User: The target is a phosphoesterase from Planctomycetaceae.

Target sequence: MARQPEFAPKEQMKIAVFADTHDHVSMTQRAINFFNAAEVDLTIFAGDLVSPILTPTLRRLSSPLVACFGDNEGNRIGITGGLRTVGTIAQGPIGVRTEGDLRILITHQLELCRGFLDDARIVIWAHTHRPGISRDSSGRLFVNPGETCGWVFGRPTVALIETNPNDPSATVARIIDLEPEPSL

Starting minibinder: MVKFTPEEIQKLKELFLKNPRWIDVALLRFAQLKNPSDEDQEAFAKWMKERYGIDYKEIKKLIER

Modelled complex:
Amino acid sequence: MARQPEFAPKEQMKIAVFADTHDHVSMTQRAINFFNAAEVDLTIFAGDLVSPILTPTLRRLSSPLVACFGDNEGNRIGITGGLRTVGTIAQGPIGVRTEGDLRILITHQLELCRGFLDDARIVIWAHTHRPGISRDSSGRLFVNPGETCGWVFGRPTVALIETNPNDPSATVARIIDLEPEPSL
Amino acid sequence: MVKFTPEEIQKLKELFLKNPRWIDVALLRFAQLKNPSDEDQEAFAKWMKERYGIDYKEIKKLIER
């Protein structure tokens, strides 16, 4: 029996989602630790990393990373270079197509995805710092992971998505509260 | 035999990001393999053919431009 290849397409995936880290090193470290412990298959970052100081932290991901820029990145060349070994970052909107042909659109601001929504079954967005999960009338899933930094509303969060390519309506997302860094 | 270098895979990722801007997760997962075996290489090329209709030689031409 021939040896099975290590590369094999994977139709069902556990996907981590986070955004709005805003240079918060310790809360971003907590998010990465959580994603690695959960053994996610893919991590998506929906913008506002801000500066390259978080790139060493993101390089600790054991999963692939797909990221878009947000509104506040001041050194995009440095960020892109710092993330090259772990993933891909580009100006959003950008799409991700899973092996099960589930289509995920990533955009920092929801209004920017006009013209990209046609085939997307999951839309990941950010910007508001408010976590939320909703569906539109066609069943398209919208996920805002909230703010990993916790600066604006005091509630650091991420999201997890478990895909179901055989029944996209059964794809589920959850908001996960991270423990804040102790003030001392 | 099918053989992609890390540099060639990086170029393929860049092509997907330019057009159609829908990056393939299988490409990302293959890109993360540190020492892909001959079997890994063949499986990835088969995936690209099945999903996109482009065989190994076509892929090599695209990334050499």
């Amino acid at each position: 029996m021939a040896r099975q290849p290590e590369f094999a397409p994977k139709e069902q995936m556990k996907i981590a989602v986070f955004a709005d880290t805003h240079d918060h090193v310790s809360m971003t470290q907590r998010a990465i630790n959580f994603f690695n412990a959960a053994e996610v298959d893919l991590t998506i970052f929906a913008g506002d990393l801000v500066s390259p100081i978080l790139t060493p932290t993101l390089r600790r991901l054991s999963s692939p990373l797909v990221a878009c820029f947000g509104d506040n990145e001041g050194n995009r060349i440095g960020i892109t270079g710092g993330l090259r070994t772990v993933g891909t970052i580009a100006q959003g909107p950008i799409g991700v197509r899973t092996e099960g042909d589930l289509r995920i659109l990533i955009t920092h601001q929801l209004e920017l995805c006009r013209g990209f929504l046609d085939d997307a079954r999951i839309v990941i967005w950010a910007h508001t710092h408010r976590p939320g999960i909703s569906r539109d009338s066609s069943g398209r899933l919208f996920v805002n992971p909230g703010e990993t930094c916790g600066w604006v509303f005091g509630r650091p969060t991420v999201a997890l998505i478990e895909t179901n390519p055989n029944d996209p309506s059964a794809t589920v997302a959850r908001i996960i509260d991270l423990e804040p860094e102790p003030s001392l | 035999m099918v053989k992609f270098t890390p540099e060639e895979i990086q170029k393929l990722k860049e092509l997907f990001l330019k057009n159609p801007r829908w990056i393939d997760v299988a490409l990302l997962r293959f890109a993360q393999l540190k020492n892909p075996s001959d079997e890994d290489q063949e499986a990835f090329a088969k995936w690209m053919k099945e999903r996109y209709g482009i065989d190994y030689k076509e892929i090599k031409k695209l990334i050499e431009r």

All structures and binding changes here are computed predictions, not laboratory measurements. What does the binder mutant L17A/Q32R do?

Reply: L17 rests on target T88, while Q32 touches target P64 and hydrogen-bonds to the S63 backbone. Predicted binding is far weaker, so the starting design stays. R32 reaches the backbone of target L61 and T85, but A17 loses its contact, and binder K13 and R21 lose hydrogen bonds. Shortening the leucine may loosen that region, though either mutation could be responsible.

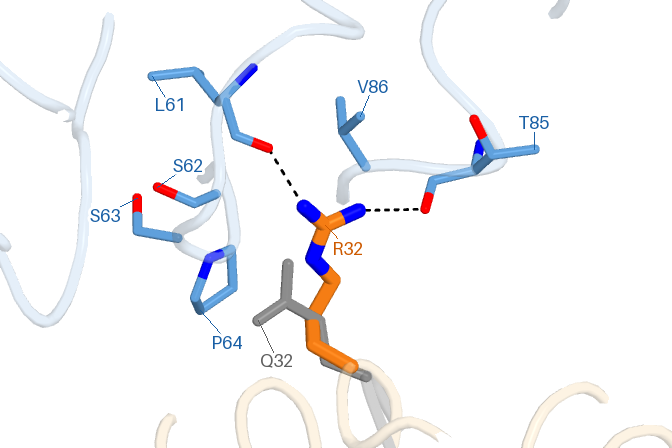
Q32R near target L61, P64 and T85, with the old side chain gray, the new one orange and target residues blue. In every panel, a dashed line is a polar contact in that particular model; the discussion ignores those that don't recur across predictions.

User: What about K18E/A26P?

Reply: K18 has no stable target contact, and A26 sits against target F7 and E99. This mutant ranks far worse than the start. E18 stays uninvolved and P26 keeps the same partners, but binder K13 and L17 leave target T88. Proline may distort the binder's second helix.

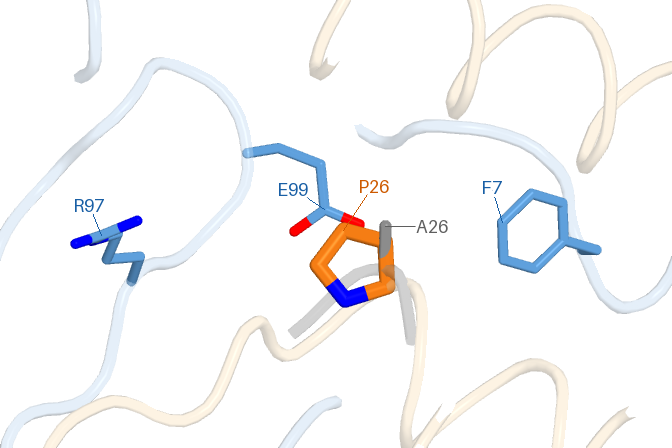
A26P beside target F7, R97 and E99.

User: And K13I/W22E?

Reply: K13 hydrogen-bonds to target T88, and W22 lies across target G95, V96, R103, I104 and A120. Predicted affinity increases, making this the best design so far. I13 only grazes T88, while E22 lies along target G95 to R97 and forms a salt bridge with R103. An acid plausibly suits this arginine-bearing patch, although neither mutation is tested alone.

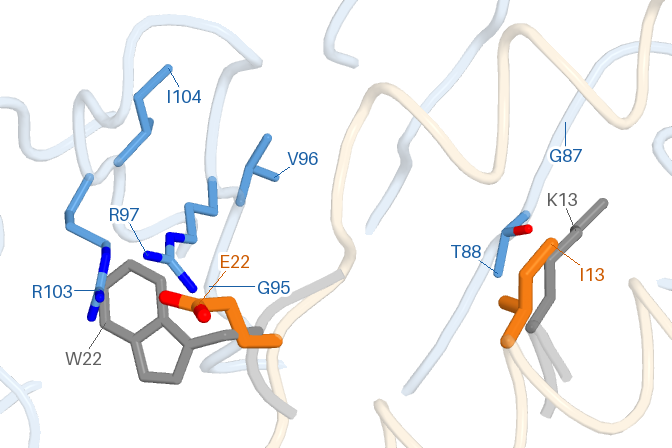
W22E and K13I with target T88, G95, R97 and R103.

User: Building on that, what does E22W/E39K do?

Reply: E22 pairs with target R103, and E39, in the third helix, touches target R3 and P5. The mutant scores far below the best design so far. W22 regains its earlier packing at the cost of the salt bridge, and K39 merely brushes target E6. That fits a preference for glutamate at 22, but the charge reversal at 39 may also hurt.

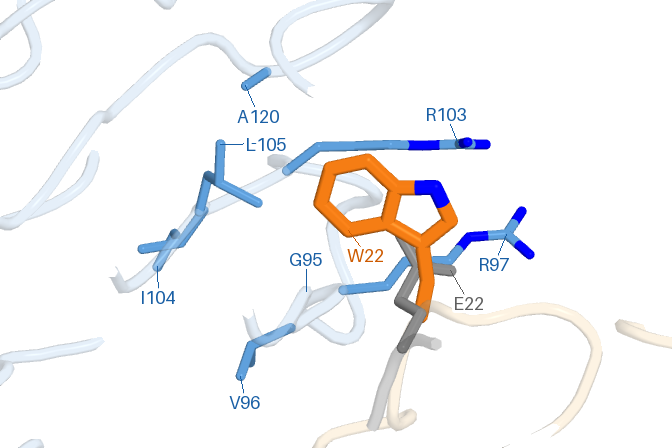
E22W among target V96, R103, I104 and A120.

User: How does D24A/L28F fare?

Reply: D24 lightly touches target R97, and L28 nestles against target P64 and V66. Predicted binding is much weaker. The binder cannot be placed reliably, so new contacts are unknown. Phenylalanine may be too bulky for this nonpolar patch, but that is conjecture.

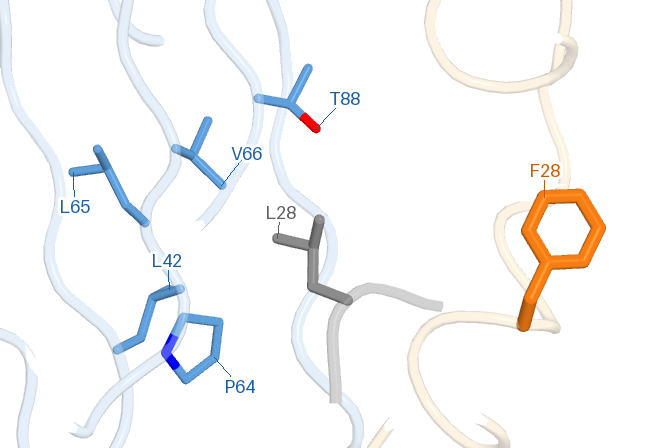
L28F laid onto the earlier design's pose, near target P64 and V66.

User: What happens with K18E/Q32R?

Reply: K18 lacks a steady partner, while Q32 meets target S63 and P64. Predicted affinity is essentially unchanged, and neither mutation is kept. E18 remains unengaged, and R32 bonds to the backbone of target L61 and S62 while touching P64 and V86. This tolerance points to L17A and A26P as the earlier liabilities, albeit in a different background.

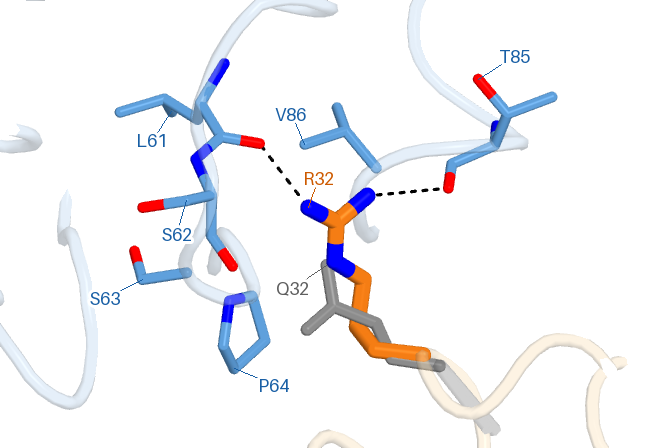
Q32R beside target L61, S62, P64 and V86.

User: And D40E/W47L?

Reply: Both sit in the third helix, where D40 hydrogen-bonds to the backbone of target E6 and F7, and W47 covers target F7, P9 and E99. The mutant ranks far worse. E40 only skims target P5 and F7, and L47 makes no lasting contact. The longer acid probably misfits the backbone bonds, and losing the ring could add to the cost.

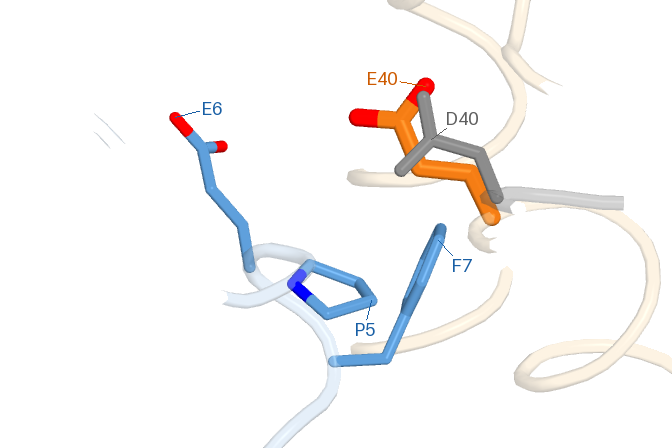
D40E with target P5, E6 and F7.

User: What about A26G/Q32R?

Reply: A26 contacts target F7 and E99, and Q32 contacts target S63 and P64. This scores about level with the best design so far, which stays. G26 hardly reaches its partners, while R32 bonds to the backbone of target L61, S62 and T85. Either the alanine methyl is dispensable or arginine offsets its loss.

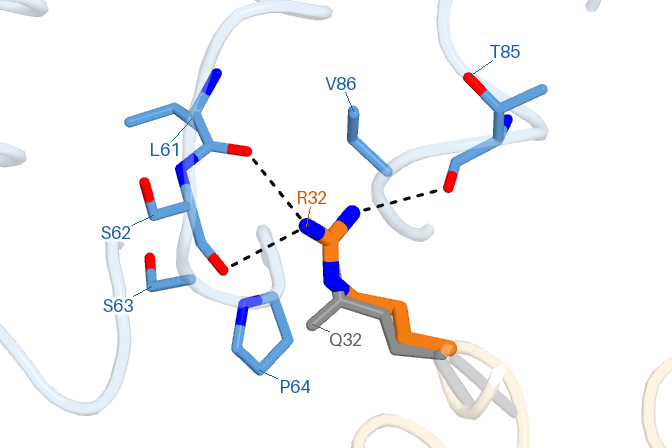
Q32R near target L61, S62, S63 and T85.

User: How about L17V/A26S?

Reply: L17 now leans on target A90, and A26 on target F7 and E99. Predicted affinity decreases sharply, with no dependable binding geometry to explain why. Valine is shorter and less suited to helices than leucine, and serine adds polarity beside an aromatic ring, so either could contribute.

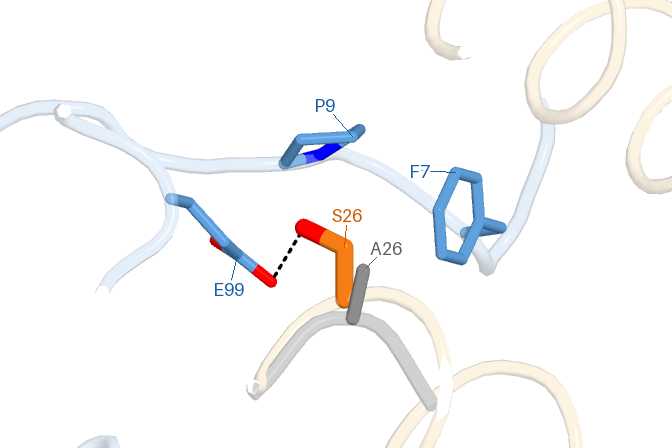
A26S with target F7, P9 and E99.

User: What does R21Q/L28A do?

Reply: R21, in a loop, hydrogen-bonds to the backbone of target P93 and G95, while L28 rests on target P64 and V66. Predicted binding is far weaker, and the binder's placement is uncertain. Both mutants replacing L28 behave this way, suggesting that leucine's size matters, though each carries another mutation.

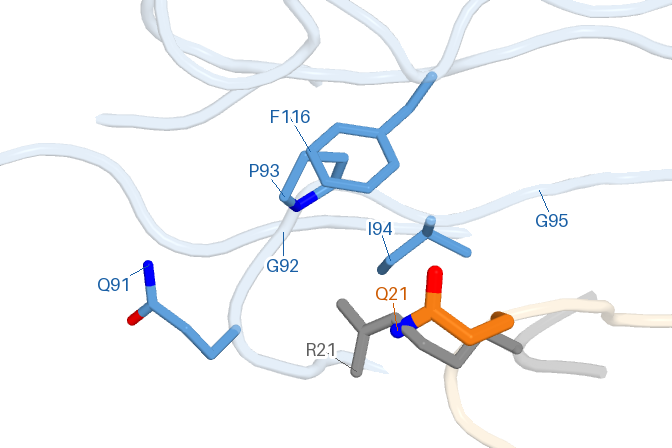
R21Q near target Q91, P93 and G95.

User: And D24E/R51F?

Reply: D24 grazes target R97. R51 lies near that same arginine and bonds to the backbone of target T98 and E99. The mutant scores far below the best design so far. E24 settles against R97, but F51 has no steady contact. Phenylalanine's side chain cannot donate those hydrogen bonds, which may outweigh any relief of charge repulsion.

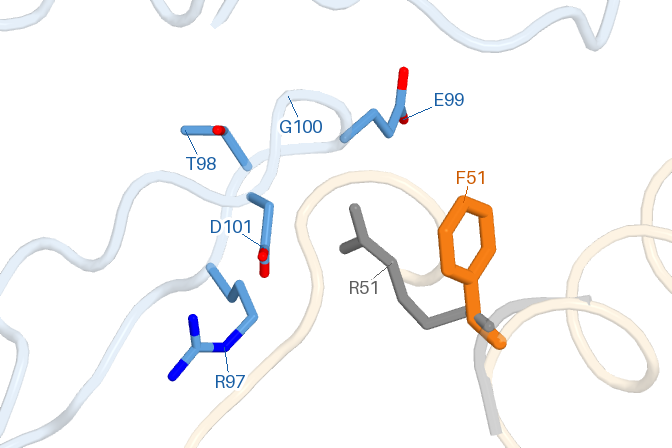
R51F beside target R97, T98, E99 and D101.

User: How does A26Y/W47K compare?

Reply: A26 and W47 both touch target F7 and E99, and W47 also reaches P9. It ranks about the same and is not carried forward. Y26 keeps alanine's partners, while K47 just brushes F7. Tyrosine may compensate for the lost tryptophan, or W47 may matter little, which would implicate D40E in the earlier loss.

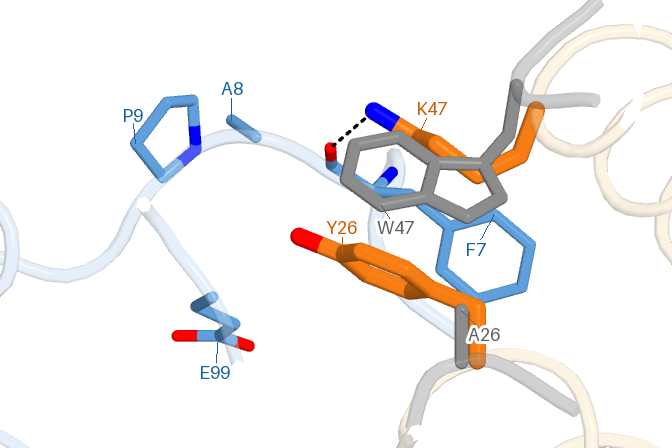
A26Y and W47K with target F7, P9 and E99.

User: What about I23V/A43M?

Reply: I23, on the binder's strand, pairs backbone to backbone with target G95 and R97 and touches V66 and T88. A43 touches target P5. Predicted affinity decreases greatly. V23 keeps the pairing but loses T88, M43 meets target F7, and binder L17 and E22 shed some packing. The shorter valine may seat the strand less snugly, though methionine could share the blame.

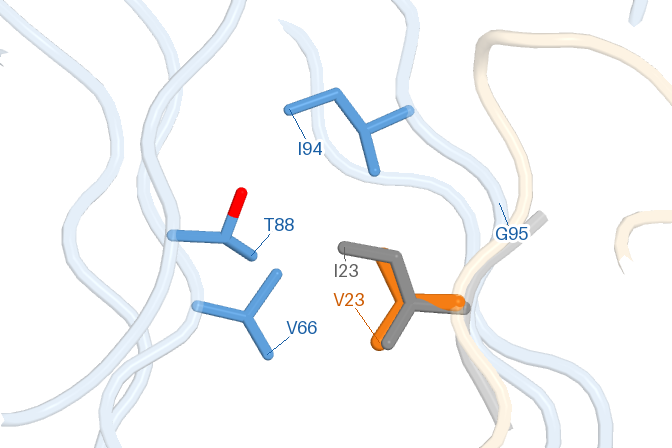
I23V among target V66, T88, I94 and G95.

User: And A26N/F30M?

Reply: Both old residues lie against target F7 from the second helix, with A26 also meeting E99. This mutant ranks much worse. Both replacements still touch F7, and N26 hydrogen-bonds to E99, while binder L17, R21 and E22 lose contacts. The local contacts do not explain the drop, though lost aromatic packing is a possibility.

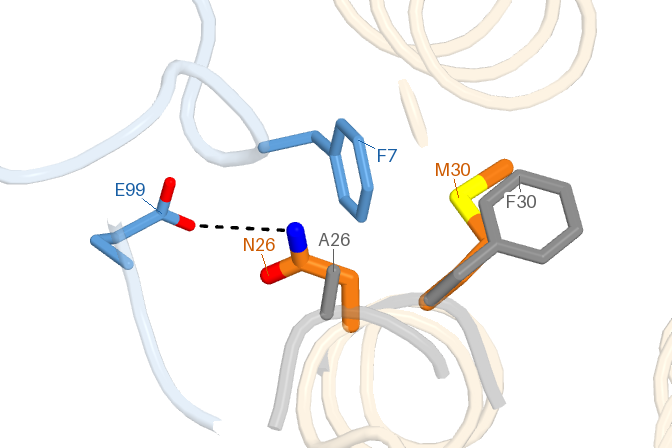
A26N and F30M beside target F7 and E99.

User: What happens with D24P/A43E?

Reply: D24 makes glancing contact with target R97, and A43 rests on target P5. Predicted binding is stronger, and this becomes the best design so far. P24 still only grazes R97, while E43 lies against target F7 and P9. Binder E22 gains a salt bridge to R97, and binder V25 adds packing with target L42 and V96. Proline may preorganize the strand and glutamate may extend the packing, but their effects cannot be separated.

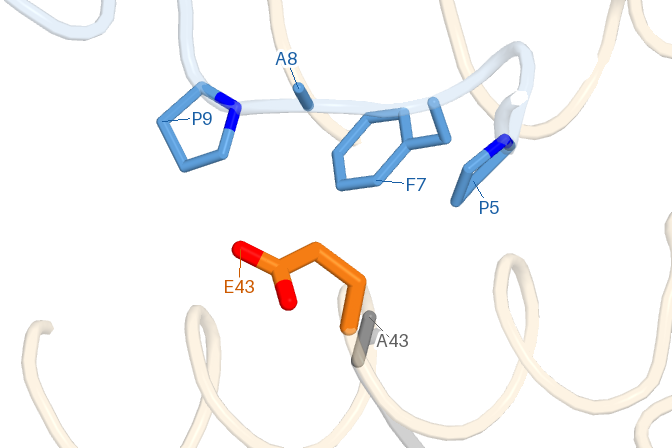
A43E near target P5, F7 and P9.

User: From there, what does V25T/E39S do?

Reply: V25 sits among target M13, L42, V96, R97 and T98, and E39 touches target P5. Predicted affinity is about the same, so neither mutation is kept. T25 retains the backbone bond to R97 and trades some packing for hydrogen bonds with target E99, while S39 skims target E6. The polar gains may balance the nonpolar losses.

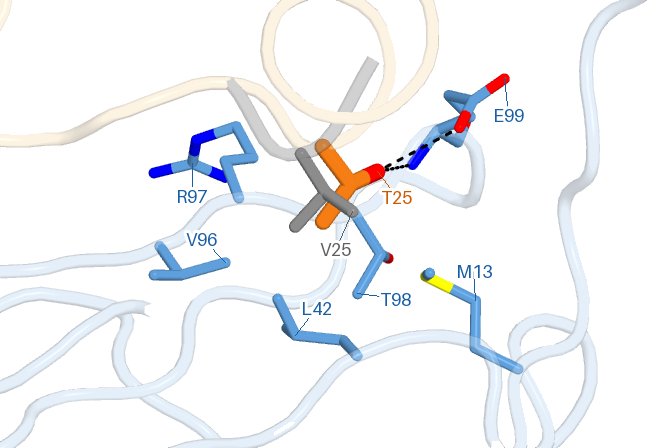
V25T among target M13, L42, V96 and E99.

User: Which design is best overall, and what does this target want?

Reply: The best carries K13I/W22E/D24P/A43E. It ranks far better than the start, with a confidently predicted interface.

Final sequence: MVKFTPEEIQKLIELFLKNPREIPVALLRFAQLKNPSDEDQEEFAKWMKERYGIDYKEIKKLIER

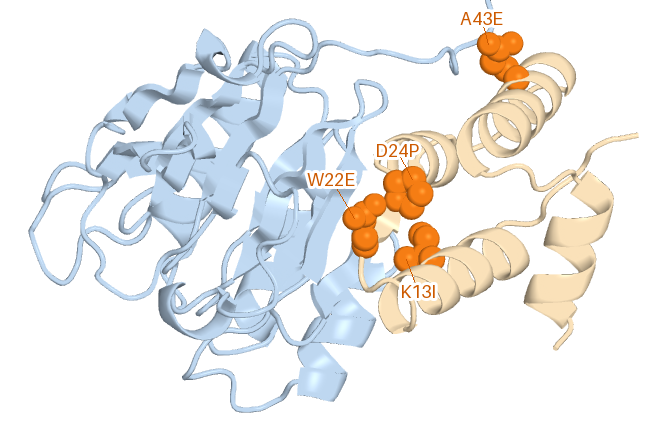
The final complex, with the target pale blue, the binder pale orange and side chains that differ from the start as orange spheres.

The predictions favor a binder whose R21, I23 and V25 pair through their backbones with the target strand at G95 and R97. Along that segment, they favor glutamate at 22, facing target R97 and R103, together with isoleucine at 23 and proline at 24. Valine or threonine suits 25. Leucines flank the segment, with 17 against target T88, A90 and I94, and 28 against target P64 and V66.

The target loop around F7 is held by binder F30, E43 and F44, with the short acid D40 bonding to its backbone. Binder arginines R29 and R51 form salt bridges with target E99 and D101, respectively.

Binder positions 18 and 32 appear tolerant. Position 26 accepts glycine or tyrosine in the pairs tried, whereas mutants with proline, serine or asparagine there rank far worse. Because all mutations come in pairs, individual blame remains an inference, but the predictions disfavor shortening L17 or I23, resizing L28, lengthening D40, removing the F30 ring, or putting aromatics in place of the charges at 22 and 51.